# Sequence changes in a nanobody designed against a Dyadobacter PepSY-like protein

The target was a putative beta-lactamase-inhibitor-like PepSY-like domain-containing protein from Dyadobacter.

Target sequence: MKKLASILAFLLFVATACDKDKVVDEADLPVNAKDFIEAHFPDARISQVVRDRDDLETSYDVILDNQVKLEFDKKGDCYSIESRTTEKLPDTVIPLKVLEYVQEHYPDEFITEWDKDRTDQEVRLSNRKELVFNLSGTFLRIDD

Starting nanobody, numbered sequentially: EVQLVESGGGLVQAGGSLRLSCVASGIKLRKTTLAWYRQPPGNERDWVATITRGYTKYADSVKGRFTVSRDNAKNTLYLQMNSLEPEDTATYYCWDKKNDIWGQGTLVTVSS

A model of the two together, with the target as the first chain:
Amino acid sequence: MKKLASILAFLLFVATACDKDKVVDEADLPVNAKDFIEAHFPDARISQVVRDRDDLETSYDVILDNQVKLEFDKKGDCYSIESRTTEKLPDTVIPLKVLEYVQEHYPDEFITEWDKDRTDQEVRLSNRKELVFNLSGTFLRIDD
Amino acid sequence: EVQLVESGGGLVQAGGSLRLSCVASGIKLRKTTLAWYRQPPGNERDWVATITRGYTKYADSVKGRFTVSRDNAKNTLYLQMNSLEPEDTATYYCWDKKNDIWGQGTLVTVSS
């Protein structure tokens, strides 16, 4: 009894002392995140949703059964997409100017990853090159 | 191997300014949450500021005086410290959440 009470108190203290990642139900995803997945990945099903809390930010990591990983902010806006099998991402998830640049300059390659932050966005190509664009879709540089 | 190296610490008078740098190798800082922590002499390590994908947050004690920023092209995290007070005296560390890696720290001493 005392050992169990001590273990429980320790676990409760740890749980209340910091935020941590939690596997959550699909129903916990923002509606527009679910809509995005249905629109762009209609043949895939959600395998796992992890809610990631970091300071004041909440985000959702979604793994699909085709091994695509998506990340959504608390508003349900997608900011990262990765094909973990290095298969082509649908053109419809890539901003148009970025897609057009890749098709013009790398016609034998396809996009396997896309992500953005507040200042720029990046794609990874099938040849592993990483291209960086500003948020308006203007090419900035290649990251090796 | 992931490494973080802080620099820019030193002695400064109260009311002064200092800019710290944290240069990363082995990772892209763009793809991780980064933070500044500080450890005052004889005290525990305290959170100072966080940057996640360009969004920032600050401890109340430094809000309005400190600015965290990131230069993705140089793979460098910055902490601009203005209106320094003696209570800001500490060893300052940068931290990469993804890999749970700390830098070695840089000492800031604010004299009255």

All structures, and the effect of every replacement, were computed rather than measured.

(1) Mutant K31Y/T52D, in CDR1 and CDR2, was expected to be a much weaker binder than the parent sequence (the best design so far, here the starting nanobody). Binder Lys31 had only grazed target Glu113 and Asp115, and binder Thr52 had no steady contact, yet the mutant could not be placed confidently on the target. Lost contacts did not explain this, although acidic target residues may have repelled the new aspartate.

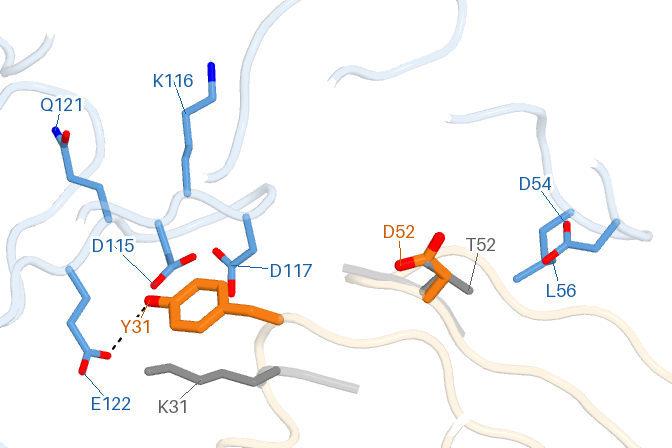
K31Y/T52D near target Asp54, Leu56 and Asp115, with old side chains in gray, new ones in orange and target residues in blue. These views use one predicted model apiece and draw its polar contacts as dashes; the text goes by what most predictions agree on, which may be fewer bonds.

(2) Predicted binding was weaker for R30W/G54V, in CDR1 and CDR2, and the parent sequence was kept. Binder Arg30 had formed salt bridges with target Asp115, Asp117, Asp120 and Glu122, while binder Gly54 lightly touched target Arg118. No reliable binding mode emerged, plausibly because tryptophan could not balance this acidic cluster, though the valine may have contributed.

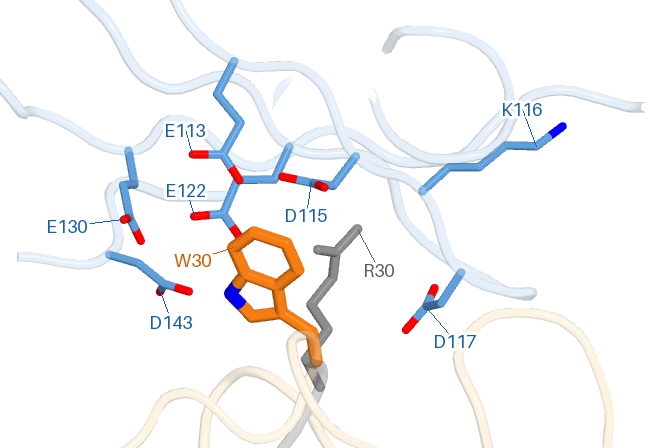
R30W beside target Asp115, Asp117 and Glu122.

(3) R30K/R53Y was predicted to be severely damaging and was discarded. Binder Arg53, in CDR2, had rested against target Tyr79 and Asp117 and shared a backbone hydrogen bond with target Arg118. The mutant's placement was uncertain even though binder position 30 stayed positive. Lysine may have been unable to reproduce arginine's broad hydrogen bonding, or tyrosine may have fitted poorly.

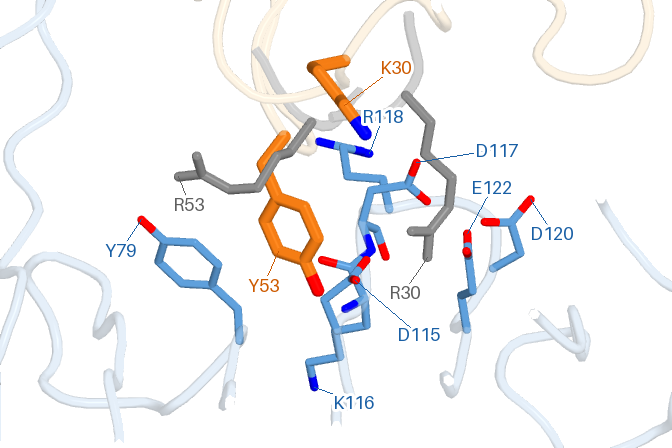
R30K/R53Y laid onto the earlier design's pose, with target Tyr79, Asp115, Asp117 and Glu122.

(4) The CDR2 mutant R53I/Y55F had much weaker predicted binding and was not retained. It replaced binder Arg53, which had lain against target Tyr79 and Asp117, and removed the hydroxyl of binder Tyr55, which had brushed target Arg118. No dependable complex was obtained. A short, branched hydrocarbon was perhaps a poor substitute for a long cation beside an aspartate.

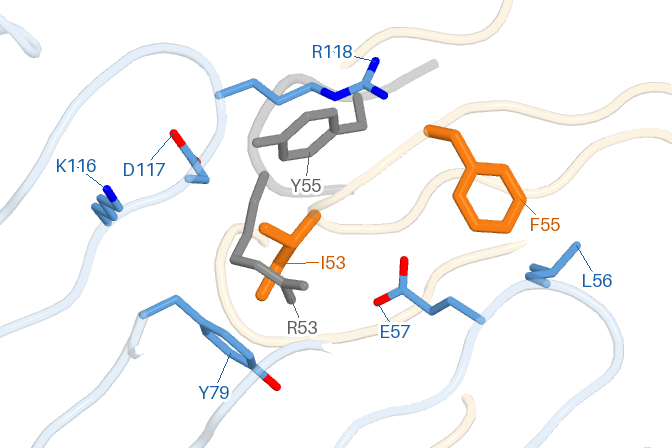
R53I/Y55F with target Tyr79, Asp117 and Arg118.

(5) With R30N/G54D, the nanobody was expected to be a far weaker binder, so the parent sequence stood. Asparagine lacked the reach and charge with which binder Arg30 had engaged the acidic cluster around target Asp117, and binder Asp54 added a negative charge. Either change could account for the absence of a convincing pose.

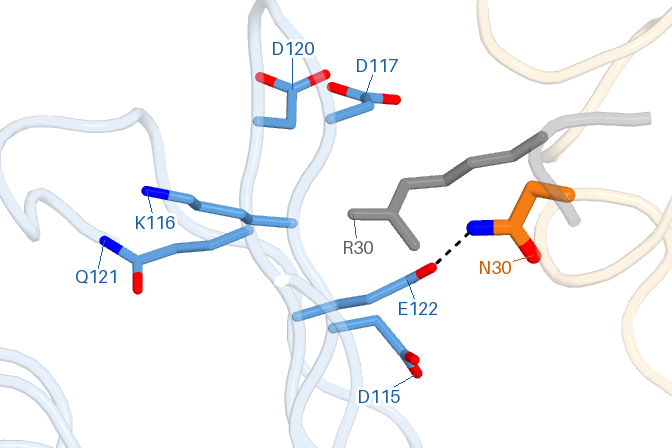
R30N near target Asp115, Asp117, Asp120 and Glu122.

(6) G54H/Y55R, in CDR2, was predicted to be highly damaging and was dropped. Both original residues had only skimmed target Arg118, so their contacts said little about why the mutant lacked a well-defined position. Loss of glycine's backbone freedom, or repulsion between the new arginine and target Arg118, was a possible cause.

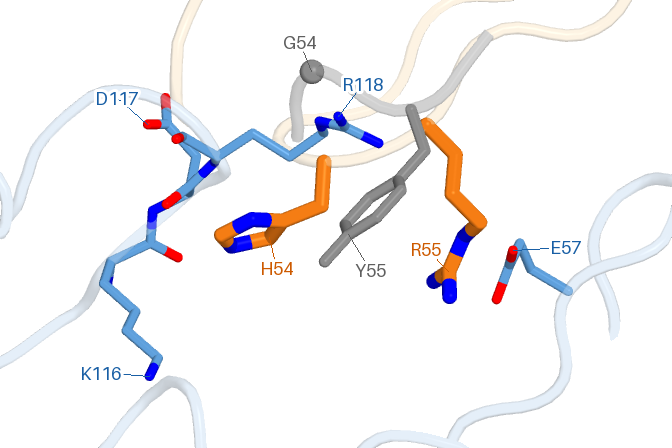
G54H/Y55R superposed on the earlier design's pose, near target Glu57, Asp117 and Arg118.

(7) For K28R/K97Q, in CDR1 and CDR3, predicted binding was much weaker, and the parent sequence remained. Binder Lys28 had formed salt bridges with target Glu122, Glu130 and Asp143, and binder Lys97 with target Asp52 and Asp54. The mutant could not be positioned reliably. Neutral glutamine could not supply the CDR3 salt bridges, but the bulkier arginine may also have mattered.

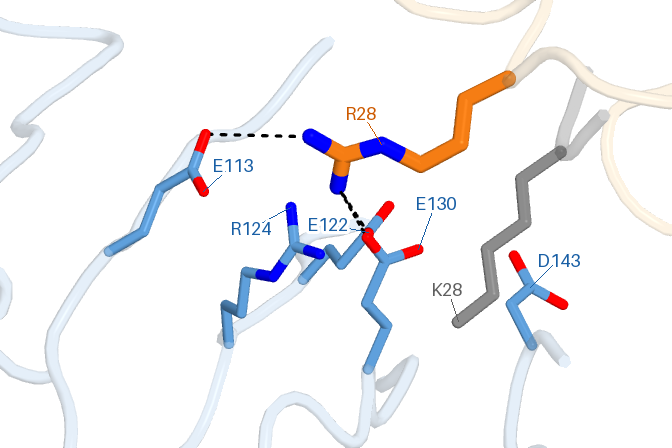
K28R with target Glu122, Arg124, Glu130 and Asp143.

(8) The CDR2 mutant R53Y/K57L was expected to be a much weaker binder and was set aside. Binder Arg53 had contacted target Tyr79 and Asp117, and binder Lys57 had leaned on target Leu56. As with the earlier mutant containing R53Y, no trustworthy pose resulted. This cast suspicion on the tyrosine, although both replacements removed positive charge facing an acidic target.

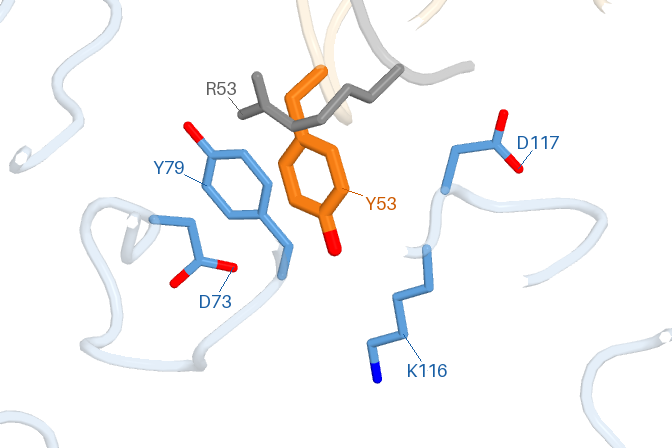
R53Y near target Asp73, Tyr79 and Asp117.

(9) I51F/T52F, in CDR2, was predicted to be advantageous and became the parent sequence. Neither original residue had made steady contact. Binder Phe52 now packed against target Leu56, Glu57 and Tyr79, whereas binder Phe51 just reached target Leu56. Binder Arg30 also gained packing against target Asp115 and Glu122, and binder Arg53 a hydrogen bond to the backbone of target Lys116. An aromatic ring covering the leucine and tyrosine offered a plausible explanation, but the replacements were not tested separately.

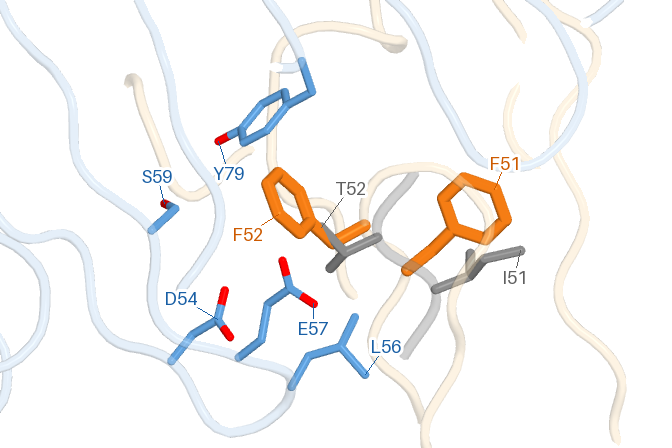
I51F/T52F with target Leu56, Glu57 and Tyr79.

(10) Predicted binding was weaker with T50S/R53L, in CDR2, which was not carried forward. Binder Ser50 lost most of threonine's contact with target Leu56. Binder Leu53 preserved the packing against target Tyr79 and Asp117 and the backbone bond to target Arg118. However, it gave up arginine's salt bridge with target Glu57 and hydrogen bond to the backbone of target Lys116, suggesting that packing was only part of arginine's contribution.

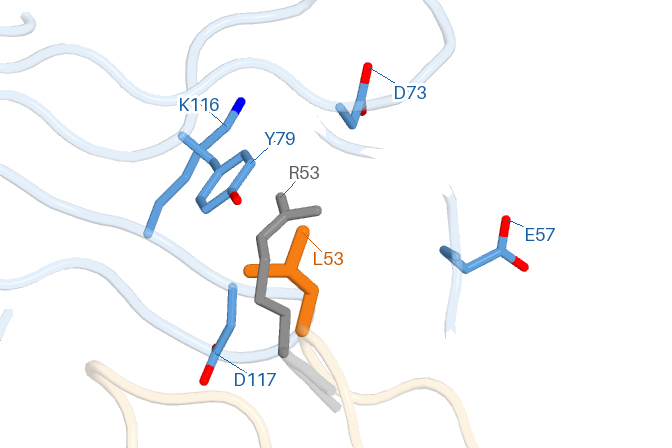
R53L beside target Glu57, Tyr79, Lys116 and Asp117.

(11) K31V/K97M, in CDR1 and CDR3, was predicted to be tolerated, with essentially no change, and the parent sequence was kept. Binder Val31 exchanged lysine's salt bridge with target Glu113 for packing against target Tyr79 and Asp115, while binder Lys28 took over that bridge. Binder Met97 still contacted target Asp54 but lost the salt bridges to target Asp52 and Asp54 and a hydrogen bond to the backbone of target Arg53. The replacements may have been individually neutral or may have offset each other.

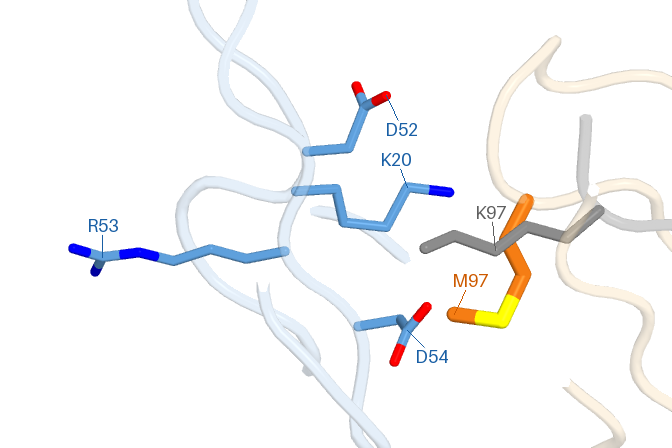
K97M with target Lys20, Asp52, Arg53 and Asp54.

(12) Mutant K28N/G54W was expected to be a weaker binder and was discarded. Binder Asn28 lost lysine's salt bridges with target Glu122 and Glu130. Binder Trp54 lay against target Tyr79 and Lys116 through Arg118, in place of glycine's backbone hydrogen bond to that arginine. The nanobody shifted, separating binder Phe52 from target Tyr79, and target Arg118 lost its backbone bond with binder Arg53 and its packing with binder Tyr55. The tryptophan contacts apparently did not repay these losses.

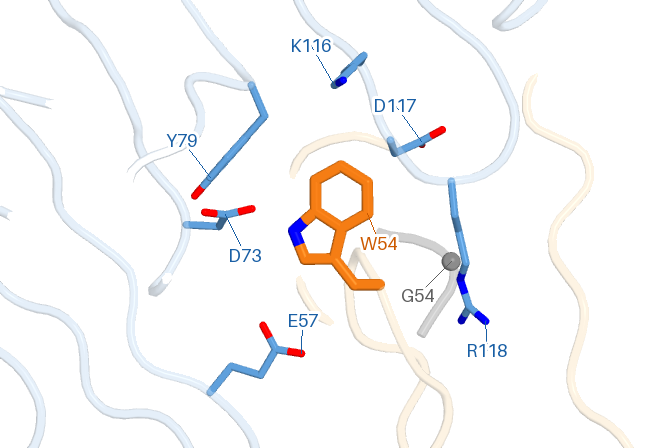
G54W near target Tyr79, Lys116, Asp117 and Arg118, with the old binder laid onto the new pose.

(13) K28R/K31N, in CDR1, was predicted to be damaging, leaving the parent sequence in place. Binder Arg28 kept the salt bridges to target Glu122 and Glu130 and added one to target Asp115, but approached the positive target Arg124. Binder Asn31 traded the bridge to target Glu113 for contact with target Tyr79 and a hydrogen bond to target Asp115. The cost may have arisen in CDR2, where binder Arg53 lost its hydrogen bonds to the backbone of target Lys116 and Arg118.

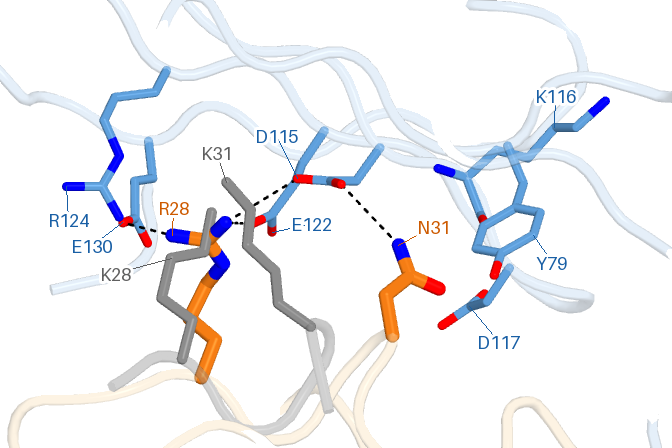
K28R/K31N with target Tyr79, Asp115, Glu122, Arg124 and Glu130.

(14) Predicted binding was stronger for K31V/T32G, in CDR1, and this mutant became the parent sequence. Binder Val31 again packed against target Tyr79 and Asp115, and binder Lys28 paired with target Glu113. Binder Arg30 gained packing against target Asp117 but lost its salt bridge to target Asp115. Binder position 32 made no steady contact before or after. The same rearrangement had occurred in mutant 11, so either retaining binder Lys97 let a benefit of valine show, or glycine helped indirectly through loop conformation.

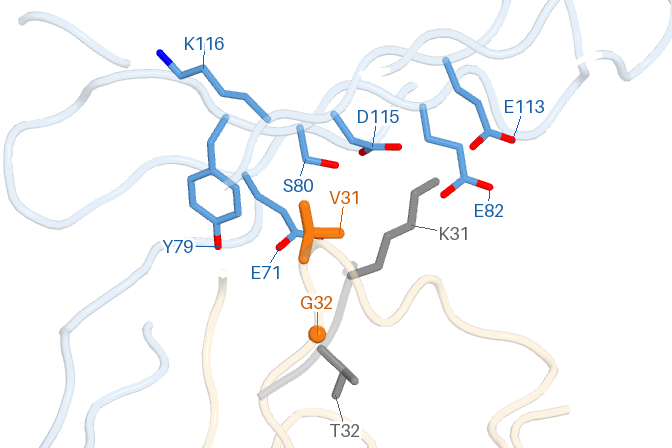
K31V/T32G near target Tyr79, Glu113 and Asp115.

(15) The CDR2 mutant G54R/Y55N was expected to be a far weaker binder and was dropped. In the parent sequence, target Arg118 was hydrogen-bonded to the backbone of binder Gly54 and lay against binder Tyr55. The mutant had no clearly predicted pose, possibly because it put a large cation near that arginine while removing the supporting ring.

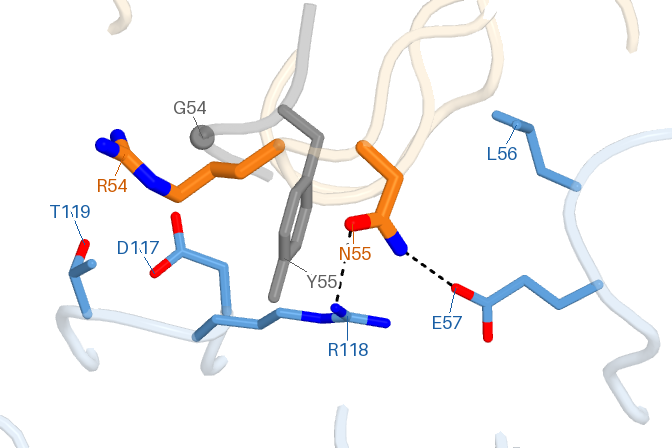
G54R/Y55N with target Asp117, Arg118 and Thr119.

(16) F51L/Y55D, in CDR2, gave weaker predicted binding and was not retained. Binder Leu51, like phenylalanine, made only glancing contact with target Leu56. Binder Asp55 stayed against target Arg118 and added a salt bridge to it, and binder Arg30 regained its bridge to target Asp115. However, binder Arg53 lost its backbone bond with target Arg118, and binder framework residue Asn72 lost its hydrogen bond to target Asp117. The new charge pairs seemingly did not compensate.

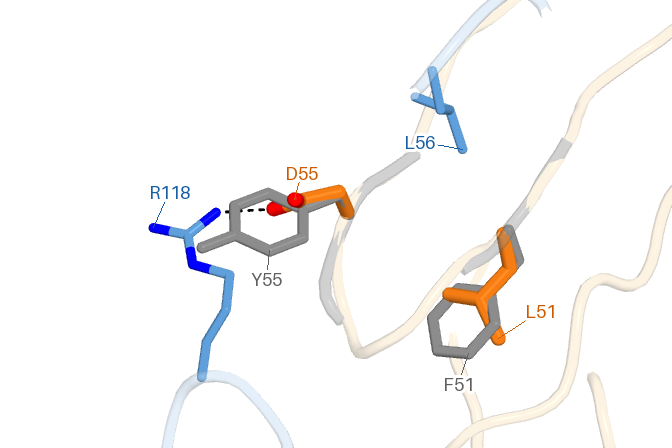
F51L/Y55D near target Leu56 and Arg118, with the old binder superposed on the new pose.

The best design was mutant 14, which differed from the starting nanobody by K31V/T32G/I51F/T52F. It was expected to be a much stronger binder than the start, and its interface was predicted with moderate confidence.

Final sequence: EVQLVESGGGLVQAGGSLRLSCVASGIKLRVGTLAWYRQPPGNERDWVATFFRGYTKYADSVKGRFTVSRDNAKNTLYLQMNSLEPEDTATYYCWDKKNDIWGQGTLVTVSS

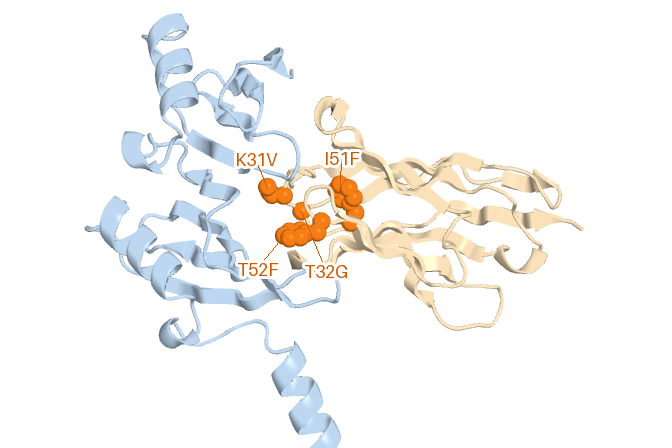
The whole final complex, with the target in pale blue, the binder in pale orange and side chains that differ from the start as orange spheres.

Overall, the predictions favored positive side chains facing this target's acidic patches. Binder Lys28 paired with target Glu113, Asp115, Glu122 and Glu130, and binder Arg30 with target Asp117 and Glu122. Binder framework residues Arg70 and Asn72 also held target Asp117. In CDR3, binder Lys98 reached target Asp61 and Glu71, and binder Lys97 reached target Asp52, although methionine at position 97 was tolerated alongside K31V. Around target Leu56 and Tyr79, the favored binder residues were uncharged ones that packed: Val31, Thr50 and the aromatic Phe52. Binder Gly32 and Phe51 accompanied the gains with little or no contact. Along target Lys116 to Arg118, the predictions favored keeping binder Arg53, Gly54 and Tyr55, which combined backbone hydrogen bonds with packing.

The predictions disfavored every mutant that replaced binder Lys28, Arg30, Arg53, Gly54 or Tyr55, including those with swaps between lysine and arginine, though the paired replacements left individual contributions uncertain. They also argued against adding bulk or salt bridges at the expense of the backbone hydrogen bond between binder Arg53 and target Arg118.